# Nanobody changes against an Oscillospiraceae DNA-packaging protein

The target is a DNA-packaging protein from Oscillospiraceae, possibly one domain of it.

Target sequence: MLTVQDLRAYLRLTSDKLDQEIQDTMDAAKLDLASAGMNDVDNALVDMAIKLYARWKFNYADKADQYRRDYQELKAALALVYPQGEEDQNV

Starting nanobody, numbered sequentially: QVQLVESGGGLVQAGGSLRLSCAASGSISSMLLIGWYRQAPGKQRELVAAIRSKGKPNYADSVKGRFTLSRDNAKNTVYLQMNSLKPEDTAVYYCNVLLSLMYWGQGTQVTVSS

Modelled complex:
């Protein structure tokens, strides 16, 4: 399970001063992925999507546009490889 | 860290076939997700086909039944066999892999004339 501490390290932040913002970012990513049919957050591919989303939102290495594009492309690929027609319901 | 090189694009008449290759500088057996995308002039890039490390290939509806994604782990190469090509398939085709990051190739042009 991906944690705030994992994302802090992935963003190369050394203090916990932004942990609430990191948590909010994780929650937003999970919500966006769920709307695309990705309801299994313990999936390594979903974890990678959340990491890309966080790098986008934190403008990691001044490359937010690259991470935004990568996030959107990975989200589309996840929707394709995890078909959602029979079991995914947006409630 | 991972470099991808696409090849096999070109000009082909409608109804024809092409086989695209994507050579990876690293082991493709360790990659979480491998995909092919395409971008036509003036359009957004779209997903064409993708495969999880242990899954079967999956295809966009627009190419299902015509395109086949495959891989050769020994050669670290991913293929896209494109049959029954249509002018609407004209685009730059990109391969993409997910490992610790998403890595993209530079693309190969496919042009389908009527």
């Amino acid at each position: 399970m991906l944690t705030v501490q994992d994302l802090r390290a992935y963003l190369r932040l050394t203090s916990d001063k932004l942990d609430q913002e990191i948590q909010d970012t994780m929650d937003a990513a999970k919500l966006d992925l769920a709307s695309a049919g990705m309801n299994d957050v313990d999936n390594a591919l979903v974890d990678m999507a959340i990491k890309l989303y966080a790098r986008w939102k934190f403008n990691y290495a001044d490359k937010a546009d690259q991470y935004r594009r990568d996030y959107q492309e990975l989200k589309a690929a996840l929707a394709l490889v995890y078909p959602q027609g029979e079991e995914d319901q947006n409630v | 860290q991972v470099q991808l090189v696409e090849s096999g694009g070109g000009l082909v008449q409608a109804g024809g076939s092409l086989r695209l290759s994507c050579a990876a500088s690293g082991s493709i057996s360790s990659m979480l997700l491998i995909g092919w995308y395409r971008q036509a002039p003036g359009k957004q890039r779209e997903l064409v086909a993708a495969i999880r490390s242990k899954g079967k290939p999956n295809y966009a509806d627009s190419v299902k039944g015509r395109f086949t994604l495959s891989r050769d782990n020994a050669k670290n190469t991913v293929y896209l066999q494109m049959n029954s090509l249509k002018p609407e398939d004209t685009a730059v085709y990109y391969c993409n892999v997910l490992l610790s990051l998403m890595y993209w190739g530079q693309g190969t042009q496919v042009t389908v004339s009527s």

Nothing here is measured: every structure and every effect on binding is a model's prediction.

## Trial 1: Leu33 to Pro

Would changing Leu33 to Pro in CDR1 make binding worse or better?

Prediction: Much worse. Leu33 rests against target Val81, whereas the proline variant cannot be placed reliably. Proline may remove that hydrophobic contact or distort the loop. The starting design remains the reference.

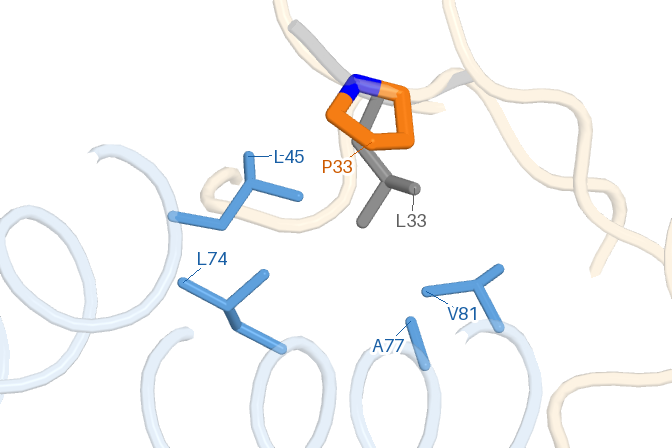
Leu33 to Pro overlaid on the earlier pose near target Leu45 and Val81, with the old side chain gray, the new orange and target residues blue. In every panel, a dashed line is a polar contact in that particular model; only those that persist from model to model count as bonds in the text.

## Trial 2: Ala50 to Leu

Is binding impaired by changing Ala50 to Leu in CDR2?

Prediction: Yes, impaired. Ala50 grazes target Leu80 and Val81, and leucine leaves the binding arrangement uncertain, perhaps through crowding. Alanine stays.

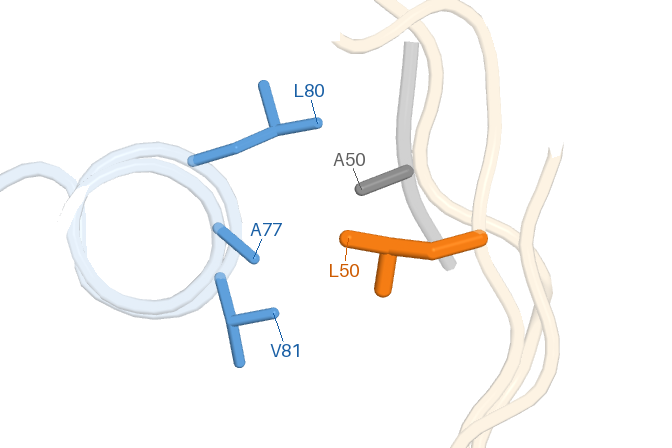
Ala50 to Leu beside target Ala77, Leu80 and Val81.

## Trial 3: Leu101 to Glu

What is the expected outcome of Leu101 to Glu in CDR3?

Prediction: Greatly improved binding. Leucine only skims target Tyr10, Met48, Arg55 and Tyr67. Glutamate forms a salt bridge with Arg55 and a hydrogen bond with Tyr67, suggesting that its carboxylate satisfies polar partners that leucine cannot. This becomes the reference.

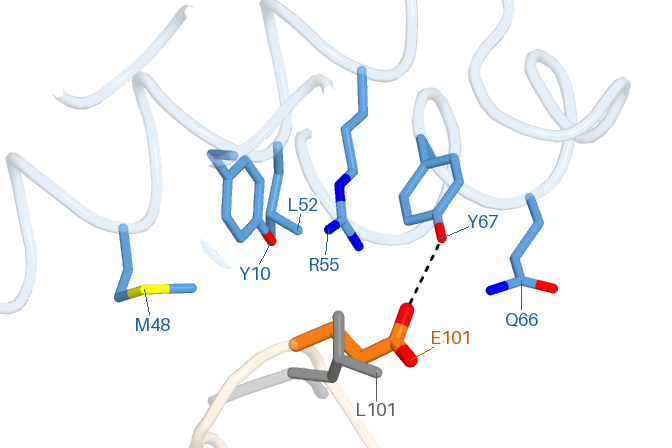
Leu101 to Glu near target Arg55 and Tyr67.

## Trial 4: Asn58 to Glu and Tyr59 to Met

Should this double CDR2 variant bind worse than the reference?

Prediction: No, it should bind better. Position 58 lies against target Leu80 and Val81 both before and after, while position 59 still just brushes Leu80. These contacts do not explain the gain, and neither change can be credited alone. Both enter the reference.

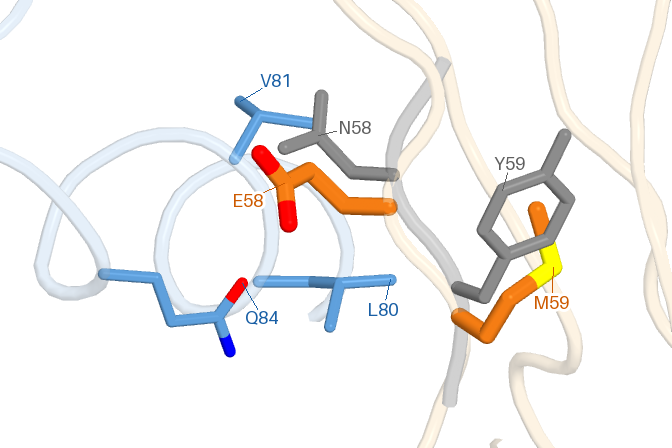
Asn58 to Glu and Tyr59 to Met near target Leu80 and Val81.

## Trial 5: Leu33 to Thr and Glu58 to Lys

Would these CDR1 and CDR2 changes weaken or strengthen binding?

Prediction: Weaken it greatly. Lys58 retains the contacts with target Leu80 and Val81, but the smaller, more polar Thr33 gives up Val81. The binder also loses Glu101's two polar links and Ser100's backbone hydrogen bond to target Tyr10. Neither change is kept.

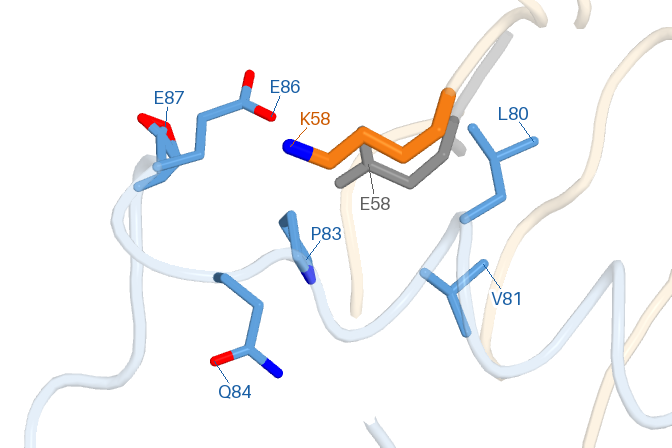
Glu58 to Lys near target Leu80, Val81, Glu86 and Glu87.

## Trial 6: Glu58 to Lys

Does Glu58 to Lys impair binding on its own?

Prediction: Yes, though less than the pair, implying that Thr33 adds to that loss. Lysine still meets target Leu80 and Val81, so local contacts do not explain the cost of reversing the charge. Glutamate stays.

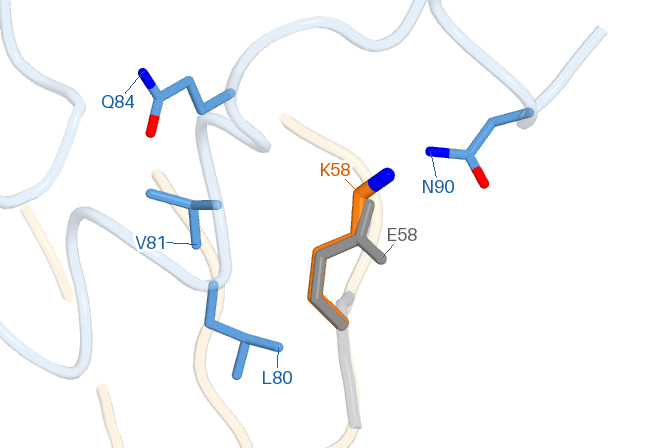
Glu58 to Lys beside target Leu80, Val81 and Gln84.

## Trial 7: Ile51 to Phe

How is Ile51 to Phe in CDR2 expected to compare with the reference?

Prediction: Binding is likely impaired. Both side chains make only glancing contact with target Val81. The larger ring adds nothing at the interface, and the contacts leave the loss unexplained. Isoleucine stays.

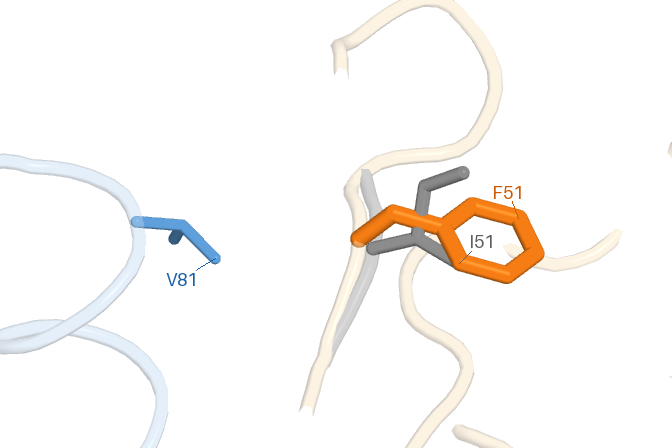
Ile51 to Phe near target Val81.

## Trial 8: Ala50 to Trp

Should the Ala50 to Trp variant bind worse than the reference?

Prediction: Yes, worse. Tryptophan presses on target Leu80 and Val81, which alanine only grazes, but binder Tyr37 loses its packing and hydrogen bond with target Glu73. As with leucine, bulk here seems to disturb the fit. Alanine stays.

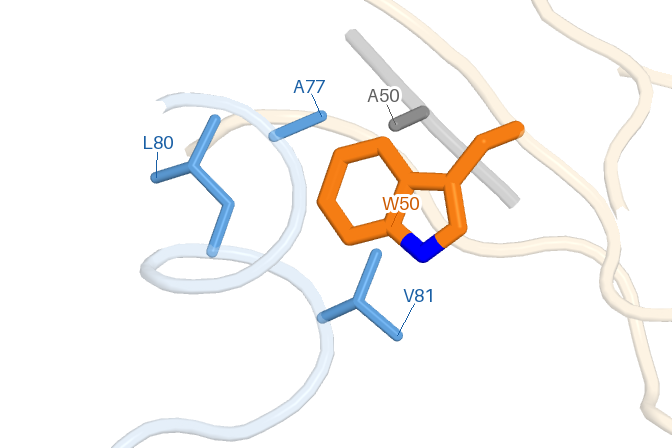
Ala50 to Trp beside target Ala77, Leu80 and Val81.

## Trial 9: Leu32 to Ile and Leu98 to Ile

Would isoleucine at these CDR1 and CDR3 positions make binding worse or better?

Prediction: Much worse. Both isoleucines gain packing against target Leu45, and Ile98 keeps leucine's contacts with target Met48 and Leu74. However, the binder's hydrogen bonds to target Tyr10 and Tyr67 disappear. Branching nearer the backbone may shift the loops, though neither change is isolated. Both leucines stay.

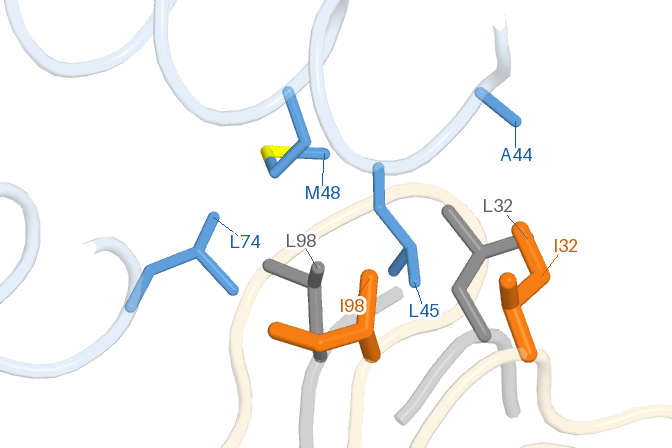
Leu32 to Ile and Leu98 to Ile near target Leu45, Met48 and Leu74.

## Trial 10: Glu58 to Asn and Met102 to Leu

Is binding impaired by this CDR2 and CDR3 pair?

Prediction: Yes, impaired. Asn58 keeps the contacts with target Leu80 and Val81. Met102 spans target Asp70, Glu73 and Leu74, but the shorter leucine reaches only Asp70, and the hydrogen bonds to target Tyr10 and Tyr67 vanish. Either change could contribute, and neither is kept.

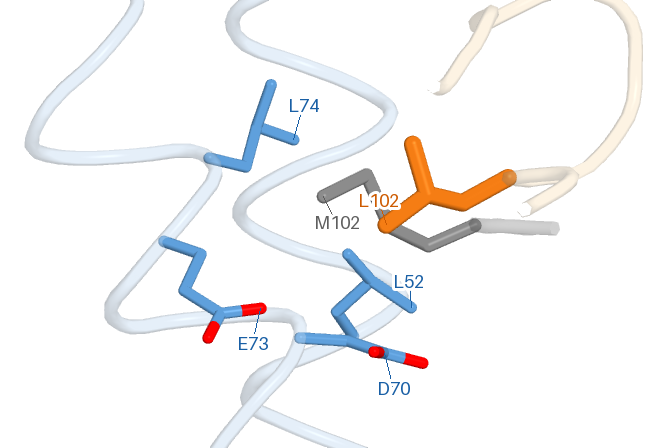
Met102 to Leu near target Asp70, Glu73 and Leu74.

## Trial 11: Glu101 to His

What outcome is expected from Glu101 to His?

Prediction: Severely impaired binding. Histidine merely brushes target Met48, giving up the links to target Arg55 and Tyr67, and binder Ser100 loses its bond to target Tyr10. The missing negative charge probably matters. Glutamate stays.

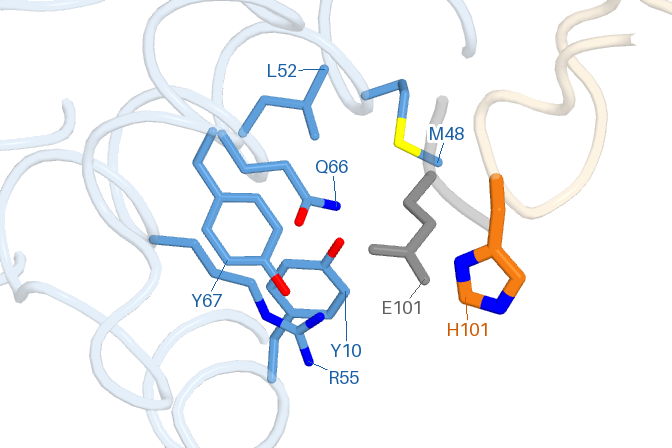
Glu101 to His near target Met48, Arg55 and Tyr67.

## Trial 12: Leu98 to Met

Should the Leu98 to Met variant bind worse than the reference?

Prediction: Yes, far worse. Methionine keeps target Met48 and Leu74 and adds Leu45, yet the hydrogen bonds to target Tyr10 and Tyr67 are lost. Both variants with Ile98 or Met98 share that trade, suggesting that leucine's shape helps position CDR3. Leucine stays.

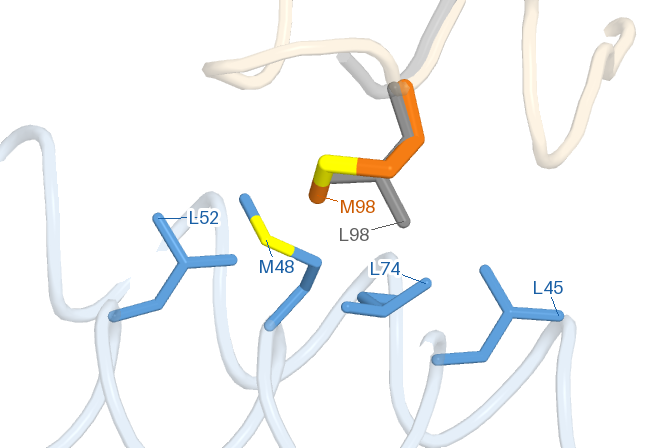
Leu98 to Met beside target Leu45, Met48 and Leu74.

## Trial 13: Glu58 to Thr

Would Glu58 to Thr make binding worse or better?

Prediction: Worse. The shorter threonine retains target Leu80 but loses Val81. Reach may matter, but it cannot be everything, since the long lysine also falls behind. Glutamate stays.

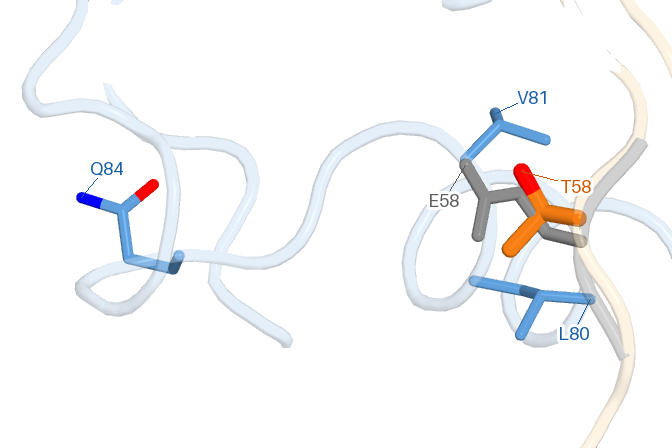
Glu58 to Thr near target Leu80 and Val81.

## Trial 14: Ser100 to Asp

Is binding impaired by Ser100 to Asp in CDR3?

Prediction: No, it is enhanced. The backbone hydrogen bond to target Tyr10 persists, and aspartate gains no contact of its own. Elsewhere, binder Leu33 picks up target Leu45, while binder Arg52 loses its hydrogen bond to target Tyr82. These shifts give no clear explanation. This becomes the reference.

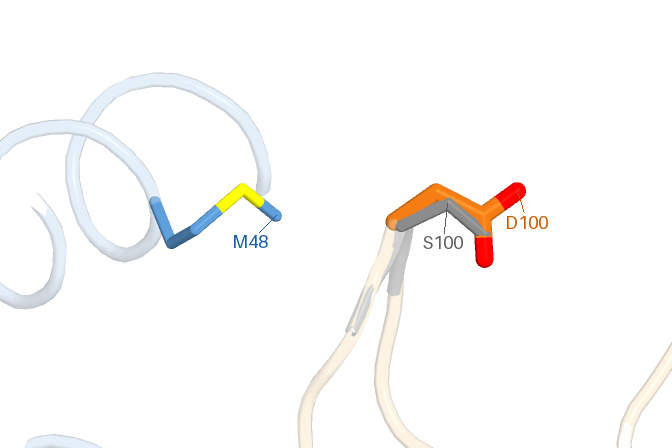
Ser100 to Asp near target Met48.

## Trial 15: Leu98 to Ile and Glu101 to Trp

How is this double CDR3 variant expected to fare against the reference?

Prediction: Binding is likely impaired. Ile98 adds target Leu45, and Trp101 covers target Tyr10, Met48, Leu52, Arg55 and Tyr67. However, Glu101's polar links and Asp100's backbone bond are gone, and the broader packing apparently cannot compensate. The two effects cannot be separated, and neither change is kept.

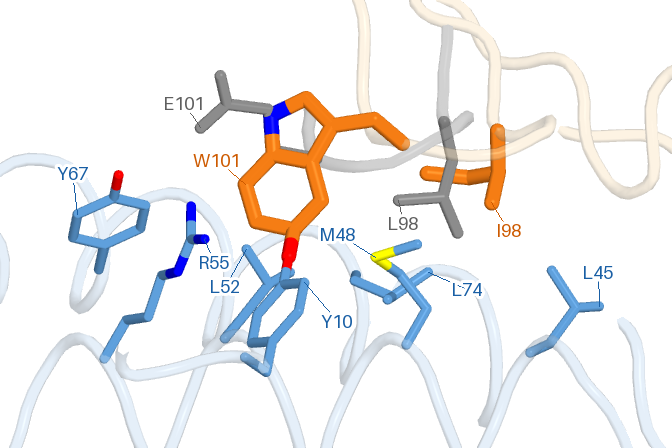
Leu98 to Ile and Glu101 to Trp near target Met48, Arg55, Tyr67 and Leu74.

## Trial 16: Glu101 to Phe

Should the Glu101 to Phe variant bind worse than the reference?

Prediction: Yes, far worse. Phenylalanine only skims target Tyr10, Met48 and Arg55. Its nonpolar ring replaces neither the salt bridge nor the hydrogen bond, and binder Asp100 also loses its bond to Tyr10. Glutamate stays.

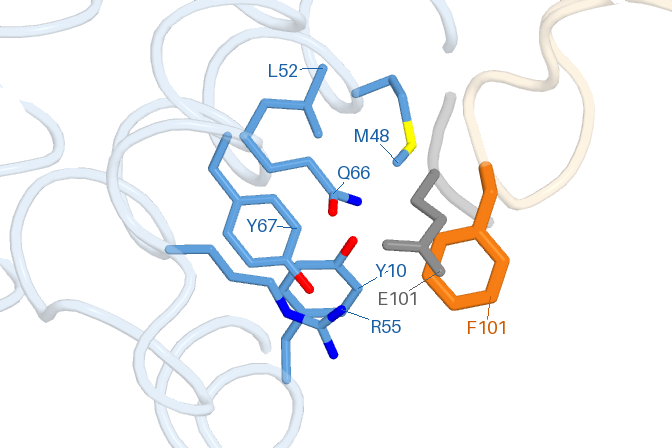
Glu101 to Phe near target Tyr10, Arg55 and Tyr67.

## Trial 17: Arg52 to Asn and Glu101 to Tyr

Would these CDR2 and CDR3 changes weaken or strengthen binding?

Prediction: Weaken it greatly, with no reliable placement on the target. In the reference, Arg52 lies along target Leu45, Val81 and Tyr82, while Glu101 engages target Arg55 and Tyr67. Shortening one and neutralizing the other may undo two anchors at once. Neither change is kept.

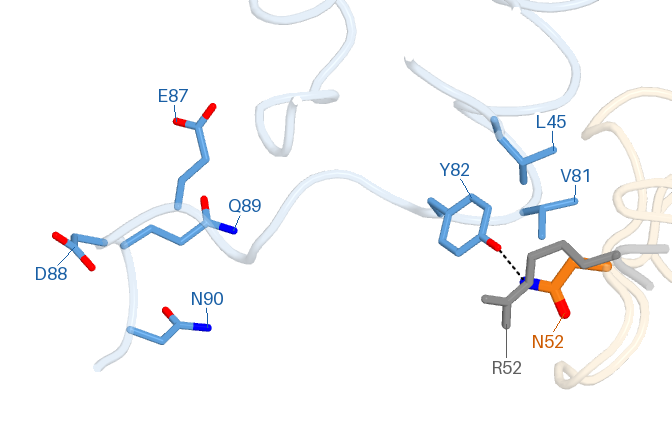
Arg52 to Asn near target Leu45, Val81 and Tyr82.

## Trial 18: Leu33 to Ala and Arg52 to Lys

Is binding impaired by this CDR1 and CDR2 pair?

Prediction: Yes, severely. Ala33 loses leucine's packing on target Leu45 and Val81. Lys52 keeps Leu45 and bonds to the backbone of target Glu86, but abandons Val81 and Tyr82. Together they probably leave this hydrophobic patch poorly covered. Neither change is kept.

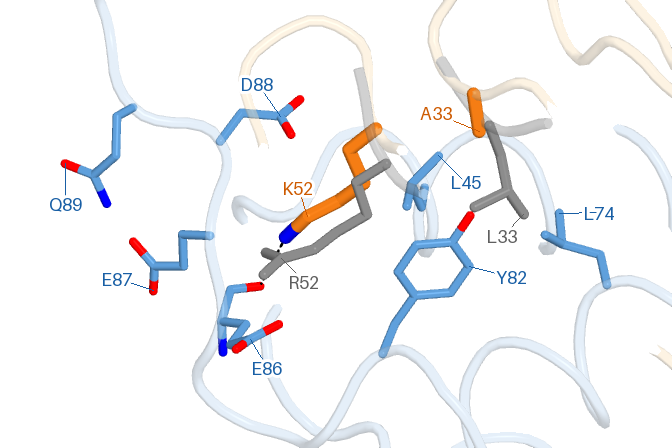
Leu33 to Ala and Arg52 to Lys near target Leu45, Tyr82 and Glu86.

## What this target wants from a binder

The best design is that of trial 14, carrying Asn58 to Glu, Tyr59 to Met, Ser100 to Asp and Leu101 to Glu. It is predicted to bind far better than the start, with a confidently modelled interface.

Final sequence: QVQLVESGGGLVQAGGSLRLSCAASGSISSMLLIGWYRQAPGKQRELVAAIRSKGKPEMADSVKGRFTLSRDNAKNTVYLQMNSLKPEDTAVYYCNVLLDEMYWGQGTQVTVSS

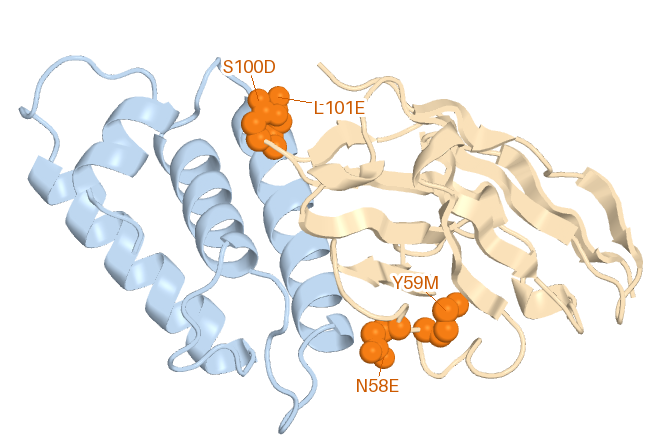
The final complex, with the target pale blue, the binder pale orange and side chains that differ from the start as orange spheres.

Most clearly, the predictions favor glutamate at binder position 101, facing target Arg55 and Tyr67. They also favor Asp100 and Glu58, for less evident reasons.

Against the target's hydrophobic helical surface, they favor keeping Leu33 and the long Arg52 on target Leu45 and Val81, Leu98 on target Met48 and Leu74, and Met102 on target Leu52 and Leu74, although positions 52 and 102 are changed only in pairs. Binder framework residues Tyr37, Leu47 and Trp104, never varied, complete the interface along target Asp70, Glu73, Ala77 and Leu80.

The predictions argue against bulk at binder positions 50 and 51, proline or small residues at 33, and rings at 101. Above all, they disfavor extra packing that comes at the expense of CDR3's polar links.